# Notebook: fitting a nanobody to a mixed-charge face of a DUF5655 domain

The chemical problem here is a surface that offers a binder several different things at once. The target is a DUF5655 domain-containing protein from Hyphomicrobiales, possibly one domain of a longer chain. Helix residues L44, A47, L49, P121 and M131 give it greasy patches. Among them sit acidic D50 and E125, while basic R9, K13, R14 and R77 lie in loops nearby. A binder must cover the greasy parts without leaving the charges poorly matched.

Every structure and every ranking below was computed by a prediction model; nothing was measured in an assay.

Target sequence: MLDFAVPTRAAAKRPKPFDWQRPTQYDDCQKAAFHRAASNRLKLLAAQLDWPKADFDLRSNKAGIAVSGEIALHHERVYISVSQSCMGAQSGILIRTCKGRRDYTGGRNHFAALTLLDDPPALAERVTAVMAGG

The binder is a nanobody, numbered sequentially along the chain shown rather than by an antibody scheme.

Starting nanobody: QVQLQESGGGLVQPGGSLRLSCAASGFTLSNYAVRWYRQAPGEEREFVAFINSAGDFINYADSVKGRFTISRDNGKNTLYLQMNSLKPEDTAVYFCVATKGGILLSWGQGTQVTVSS

A model of the two together, with the target as the first chain:
Amino acid sequence: MLDFAVPTRAAAKRPKPFDWQRPTQYDDCQKAAFHRAASNRLKLLAAQLDWPKADFDLRSNKAGIAVSGEIALHHERVYISVSQSCMGAQSGILIRTCKGRRDYTGGRNHFAALTLLDDPPALAERVTAVMAGG
Amino acid sequence: QVQLQESGGGLVQPGGSLRLSCAASGFTLSNYAVRWYRQAPGEEREFVAFINSAGDFINYADSVKGRFTISRDNGKNTLYLQMNSLKPEDTAVYFCVATKGGILLSWGQGTQVTVSS
Repeated sequence: MLDFAVPTRAAAKRPKPFDWQRPTQYDDCQKAAFHRAASNRLKLLAAQLDWPKADFDLRSNKAGIAVSGEIALHHERVYISVSQSCMGAQSGILIRTCKGRRDYTGGRNHFAALTLLDDPPALAERVTAVMAGG
Repeated sequence: QVQLQESGGGLVQPGGSLRLSCAASGFTLSNYAVRWYRQAPGEEREFVAFINSAGDFINYADSVKGRFTISRDNGKNTLYLQMNSLKPEDTAVYFCVATKGGILLSWGQGTQVTVSS
């Protein structure tokens, strides 16, 4: 039988670093840039976790407690939100388990630094650890 | 019944090349995402490379980007990791892992790669 091997030629997907700490308060252009960048990174995260688009919701809310607003990804097993948290940039990613795509009450909160958004493999490992329940 | 088996490791001089294989039995590998990890003695497991189930999304660790390349032979139910320009810091046991939707299906046993002068 002939060998059907064809090397995979797909390009690696990695984002250019974004300045996650650039102020968004009173700067609608920067807030919009923050939301676009966060949405882009959350889509890359879903791809890194091999989640089809049908398996998660991605929502942007420019009104909220954080001055940046929030960008959230809601999967059946985990909820992830991104904001310029009042707890600082080291806690700007919130990850928690959930019992379904409409479960906003969730489990324990886990936090990660905003800069992890620019490293989809590392962020995916962190999300996987949270889903495994440590 | 479901198994992954790594092979192709060995001893090589710095600057050399090796091709690792991740062969699946008991399931169709091309339906799953595959990750390569490595672990050096006394260190935590380190992500190396990822290919999604569709084969159209690939990522590499920054430490190996440009030197390592994933390829797939669906006819042999096997994924490969071509490792070029090897360095002593690449010395580790290399593992492949198959997942679906982020959930682990199987680990391989590992294959040792040693890069030394």

In its modelled pose, the nanobody's R35 (CDR1) formed a salt bridge with the target's E125, and S53 (CDR2) hydrogen-bonded to the target's D50. F57 (CDR2) lay against K13, L44, A47 and Q48 of the target. In CDR3, G102 paired backbone to backbone with the target's L49. Each variant below changed the parent sequence, meaning the best design so far.

## 1. L104P

This variant put proline in place of leucine at position 104, in CDR3. It ranked better than the parent sequence and became the new parent.

Neither side chain had a steady contact with the target, so any benefit was probably indirect. Proline is the more rigid residue, and it may have favored a different loop shape. Elsewhere, the binder's N52 came to rest on the target's D50, D62 on R14, and I103 on M131. Against that, hydrogen bonds from R35, I58 and N59 to the target's backbone were lost.

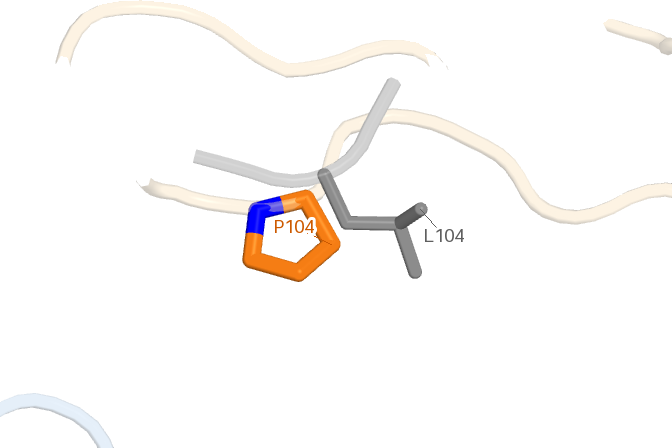
Close-up of L104P, with the old side chain in gray and the new one in orange; no target residue (blue) is close enough to be drawn. Throughout, dashed lines are the polar contacts of just the one model drawn; the description keeps to bonds found in a majority of the models.

## 2. R35H/N52Y

Two changes were made together: histidine for arginine at 35 in CDR1, and tyrosine for asparagine at 52 in CDR2. The variant ranked far worse, and the parent sequence stayed.

In the parent, R35 held its salt bridge with the target's E125, and N52 lay against the target's D50. The model could not place the variant reliably, so its new contacts are unknown. Histidine is shorter than arginine and often uncharged, which would make it a weaker partner for an acid. The larger tyrosine may have contributed too, and this pair cannot separate the two.

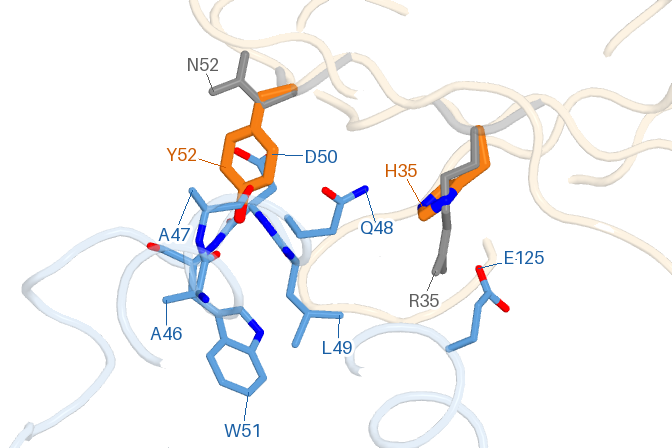
Close-up of R35H and N52Y, laid onto the earlier design's pose, with target residues including Q48, D50 and E125.

## 3. A33G/T99I/I103L

Three changes came at once: glycine for alanine at 33 in CDR1, and in CDR3 isoleucine for threonine at 99 and leucine for isoleucine at 103. Together they were expected to help; the variant ranked better and became the parent.

A33 had rested on the target's D50, whereas G33 offered that residue a backbone hydrogen bond. I99 only grazed the target's L49 and D50, where T99 had no steady contact. L103 kept its predecessor's place against R77 and M131 of the target. The binder's R35 also regained a hydrogen bond to the backbone of the target's Q48, while N52 and N59 each lost a contact. No single change can be credited.

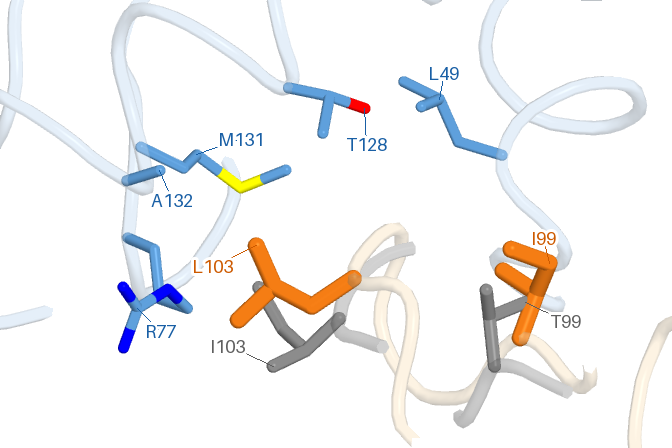
Close-up of T99I and I103L, with target residues L49, R77, T128, M131 and A132.

## 4. G55S

Serine replaced glycine at position 55, in CDR2. The ranking was about the same, so the change was not carried forward.

G55 had lightly touched the target's R9, and S55 lightly touched T8 and R9. A small polar side chain at the edge of the contact area seems to have altered little.

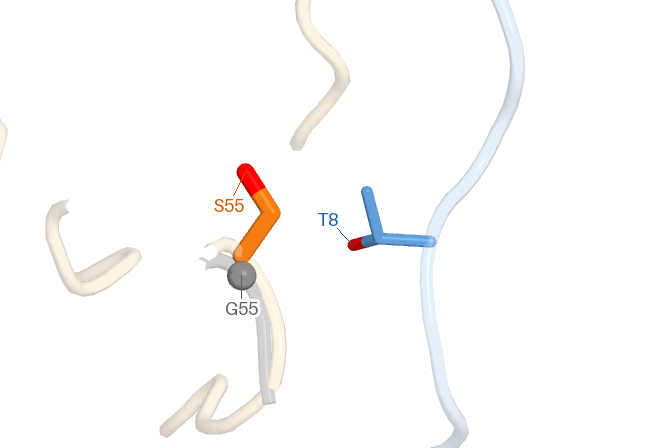
Close-up of G55S, with target residue T8.

## 5. S53R

Arginine replaced serine at position 53, in CDR2. This change was expected to hurt: the variant ranked worse, and the parent sequence was kept.

S53 had bonded to the target's D50 through both its backbone and its side chain. R53 kept the backbone bond and added a salt bridge to the same aspartate, so on charge alone it looked like a gain. Around it, however, G33 lost its backbone hydrogen bond to D50, and the binder's D56 and Y60 came away from the target's R9 and A11. One possible reading is that the much larger side chain disturbed its neighbors.

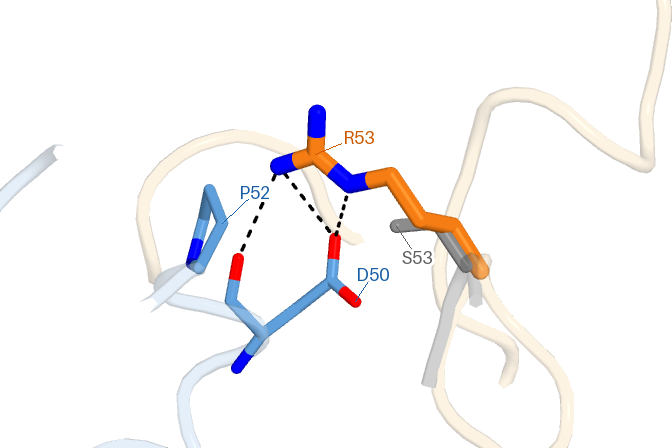
Close-up of S53R, with target residues D50 and P52.

## 6. S53K

The same CDR2 position received lysine instead of serine. The variant ranked far worse and was set aside.

K53 kept the backbone hydrogen bond to the target's D50 and lay against that residue, but the serine side chain's hydrogen bond was gone and no salt bridge appeared in its place. D56 again lost its contact with the target's R9, and I70 lost a backbone hydrogen bond to T8. As with arginine, bulk may have outweighed favorable charge, though these contacts don't fully explain so large a drop.

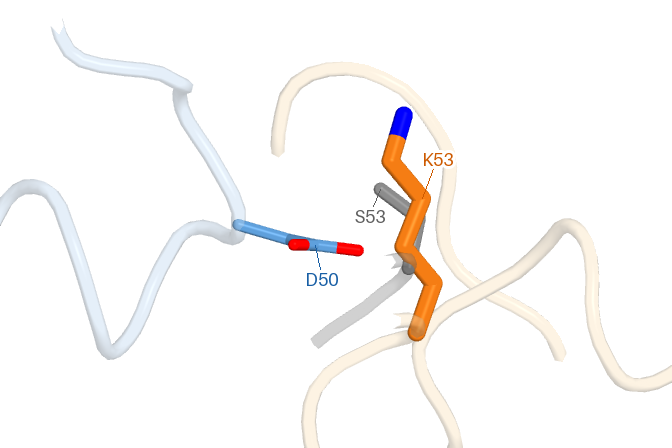
Close-up of S53K, with target residue D50.

## 7. G55D/G102Y

Aspartate replaced glycine at 55 in CDR2, and tyrosine replaced glycine at 102 in CDR3. The pair ranked far worse, leaving the parent sequence in place.

In the parent, G102 made backbone hydrogen bonds to the target's L49 and T128, and G55 just reached R9. The variant had no trustworthy pose. An acid near R9 is reasonable on charge, so the bulky ring at 102 is the likelier problem, but the two changes were not tested apart.

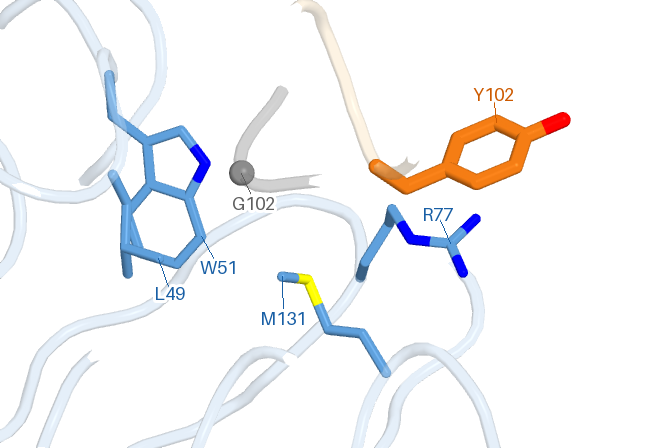
Close-up of G102Y, laid onto the earlier design's pose, with target residues L49, W51, R77 and M131.

## 8. F57Y/I58D/G101F

CDR2 took tyrosine for phenylalanine at 57 and aspartate for isoleucine at 58, and CDR3 took phenylalanine for glycine at 101. The variant ranked far worse and was not adopted.

Y57 still covered the target's A12, A47 and Q48, and even gained a hydrogen bond to Q48. F101 kept the glycine's backbone bond to the target's W51. The clearest difference was at 58. Isoleucine had lain against T8 and R9 and paired through its backbone with A12; aspartate made a salt bridge with R9 but lost that pairing. The extra charge may not have repaid the loss, though the blame cannot be assigned to one change.

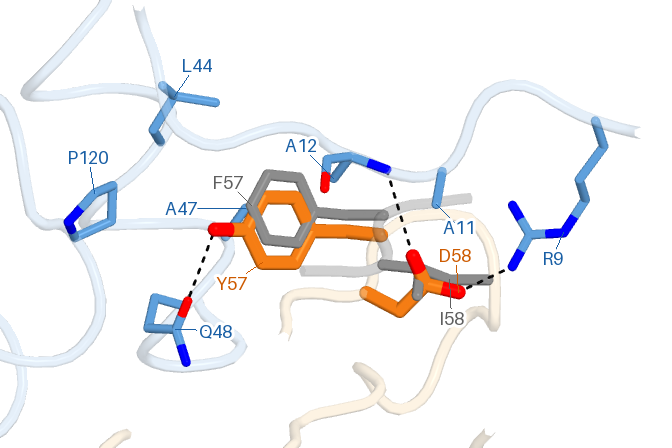
Close-up of F57Y and I58D, with target residues including R9, A12, L44, A47 and Q48.

## 9. N52S/L105Y

Serine replaced asparagine at 52 in CDR2, and tyrosine replaced leucine at 105 in CDR3. The variant ranked better and became the new parent.

N52 had made slight contact with the target's A47 and D50; S52 kept only the touch on D50. Position 105 had no steady target contact before or after. The binder's I58 did settle against the target's A11, but the contacts give little explanation for the improvement, and the two changes remain unseparated.

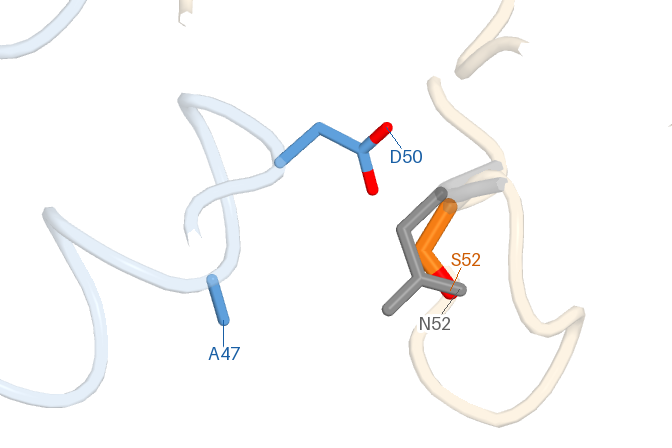
Close-up of N52S, with target residues A47 and D50.

## 10. Y32W/G102W

Tryptophan was placed at two positions, replacing tyrosine at 32 in CDR1 and glycine at 102 in CDR3. The variant ranked far worse, and the parent sequence did not change.

Y32 had only brushed the target's D50, while G102 still held its backbone bonds to L49 and T128. The pose was again unreliable. Position 102 sits close against the target, so a large side chain there probably had little room; Y32W could have added to the harm.

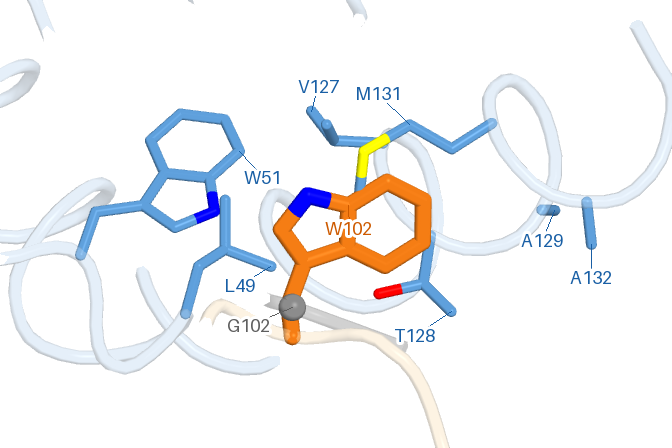
Close-up of G102W, laid onto the earlier design's pose, with target residues including L49, W51, T128 and M131.

## 11. I51F/I58F

Two isoleucines in CDR2, at 51 and 58, became phenylalanines. The variant was expected to help, ranked better, and became the parent.

F51 gave up isoleucine's contact with the target's T8 for a faint one with A5. F58 covered more than isoleucine had, lying against P7, R9, A10 and A11 while keeping the backbone pairing with A12. A broad, greasy ring plausibly suits this largely nonpolar stretch. The binder's R35 lost its hydrogen bond to Q48's backbone, and D56 gained a backbone bond to R9.

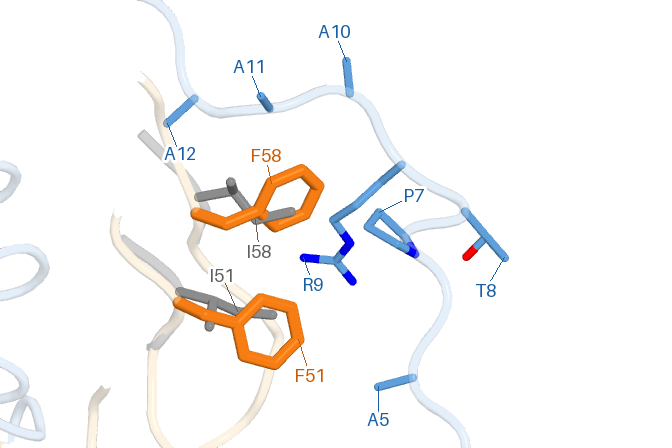
Close-up of I51F and I58F, with target residues including A5, P7, T8, R9, A10 and A11.

## 12. G33A/F58I

Alanine replaced glycine at 33 in CDR1, and isoleucine replaced phenylalanine at 58 in CDR2, restoring the starting residue at both positions. The variant ranked worse, so the parent sequence stood.

A33 lay against the target's D50 but no longer gave it a backbone hydrogen bond. I58 kept the pairing with A12 yet touched only R9 with its side chain, leaving P7, A10 and A11. The smaller greasy surface probably mattered, but the change at 33 came with it. Some contacts were gained, including R35's bond to the backbone of the target's Q48.

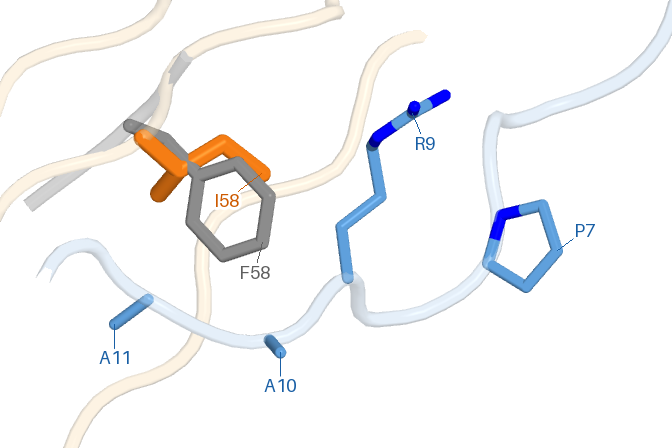
Close-up of F58I, with target residues P7, R9, A10 and A11.

## 13. G102E

Glutamate alone replaced glycine at 102, in CDR3. It ranked far worse, and the parent sequence was retained.

G102 had been bonding through its backbone to the target's L49 and T128, and the model gave no dependable pose for E102. With no other change present, the predicted harm belongs to this substitution. Added side-chain bulk where glycine has none is the simplest explanation.

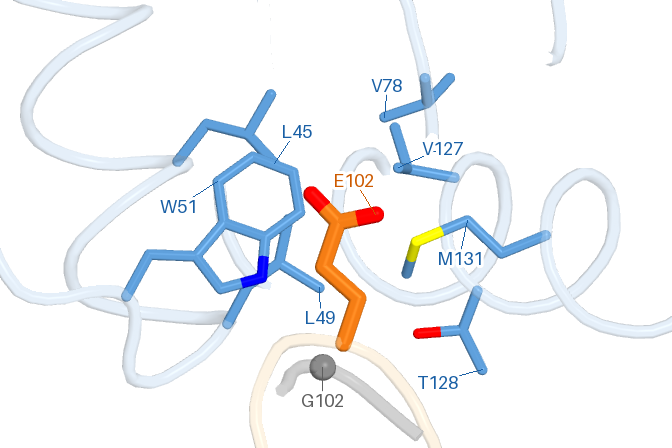
Close-up of G102E, laid onto the earlier design's pose, with target residues including L49, V78, T128 and M131.

## 14. F50L/S52T

Leucine replaced phenylalanine at 50, and threonine replaced serine at 52, both in CDR2. The variant ranked far worse and was not carried forward.

The binder's F50 had covered the target's Q48 and D50, while S52 lightly touched D50. No reliable pose was available for the pair. Leucine lacks the flat aromatic ring and may have covered the two residues less well, but the threonine cannot be excluded as a cause.

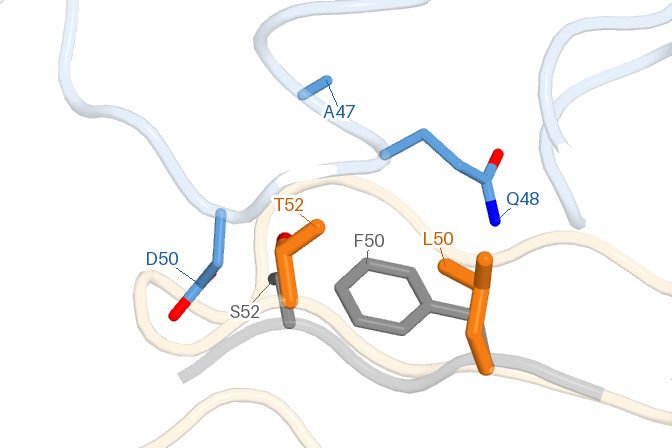
Close-up of F50L and S52T, laid onto the earlier design's pose, with target residues A47, Q48 and D50.

## 15. S53Y/F57V

Tyrosine replaced serine at 53, and valine replaced phenylalanine at 57, both in CDR2. The variant ranked far worse, and the parent sequence remained.

S53 had held the target's D50 by backbone and side chain, and F57 had covered A12, A47 and Q48. The new pose could not be trusted. Tyrosine is much larger than serine, and valine offers less surface than phenylalanine; either could have hurt.

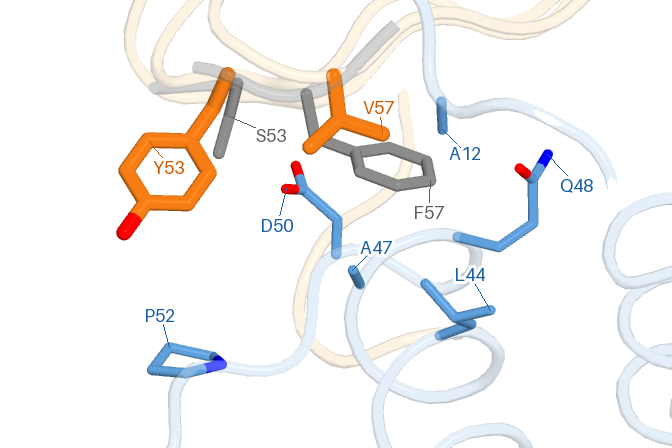
Close-up of S53Y and F57V, with target residues including A12, L44, A47, Q48 and D50.

## The best design

The best design was the variant from trial 11, which carried L104P, A33G, T99I, I103L, N52S, L105Y, I51F and I58F. It ranked far better than the starting nanobody, and its interface was predicted with confidence.

Final nanobody: QVQLQESGGGLVQPGGSLRLSCAASGFTLSNYGVRWYRQAPGEEREFVAFFSSAGDFFNYADSVKGRFTISRDNGKNTLYLQMNSLKPEDTAVYFCVAIKGGLPYSWGQGTQVTVSS

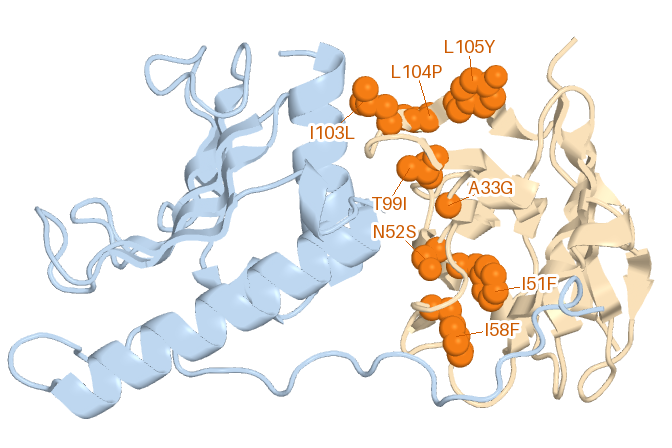
The whole final complex, with the target in pale blue, the binder in pale orange, and the side chains that differ from the start as orange spheres.

## What this target wants from a binder

The predictions favor a binder whose CDR2 lays aromatic side chains over the target's greasy surface. In the best model, F57 covers A12, A47 and Q48, F58 covers P7, R9, A10 and A11, and F50 covers Q48 and D50. Smaller or charged replacements at these positions ranked worse, though always alongside other changes.

Around the target's D50, they favor small residues. Serine at 53 is the best supported: arginine and lysine, each tested alone, ranked worse despite their favorable charge. Glycine at 33 appeared in a better-ranked group, and reverting it appeared in a worse one, so its support is less direct.

Glycine at 102 is the firmest requirement. Glutamate alone was expected to hurt badly, and tyrosine and tryptophan failed in company, so any side chain there looks risky. Beside it, L103 suits the space by R77, M131 and A132.

For the target's E125, a basic residue makes chemical sense: the binder's R35 and R45 both form salt bridges with it in the best model. The only test of R35 also changed N52, so its importance is likely rather than shown.

Finally, proline at 104 was predicted to help without touching the target. Loop positions outside the contact area therefore deserve attention, and an added salt bridge should not be assumed to improve binding.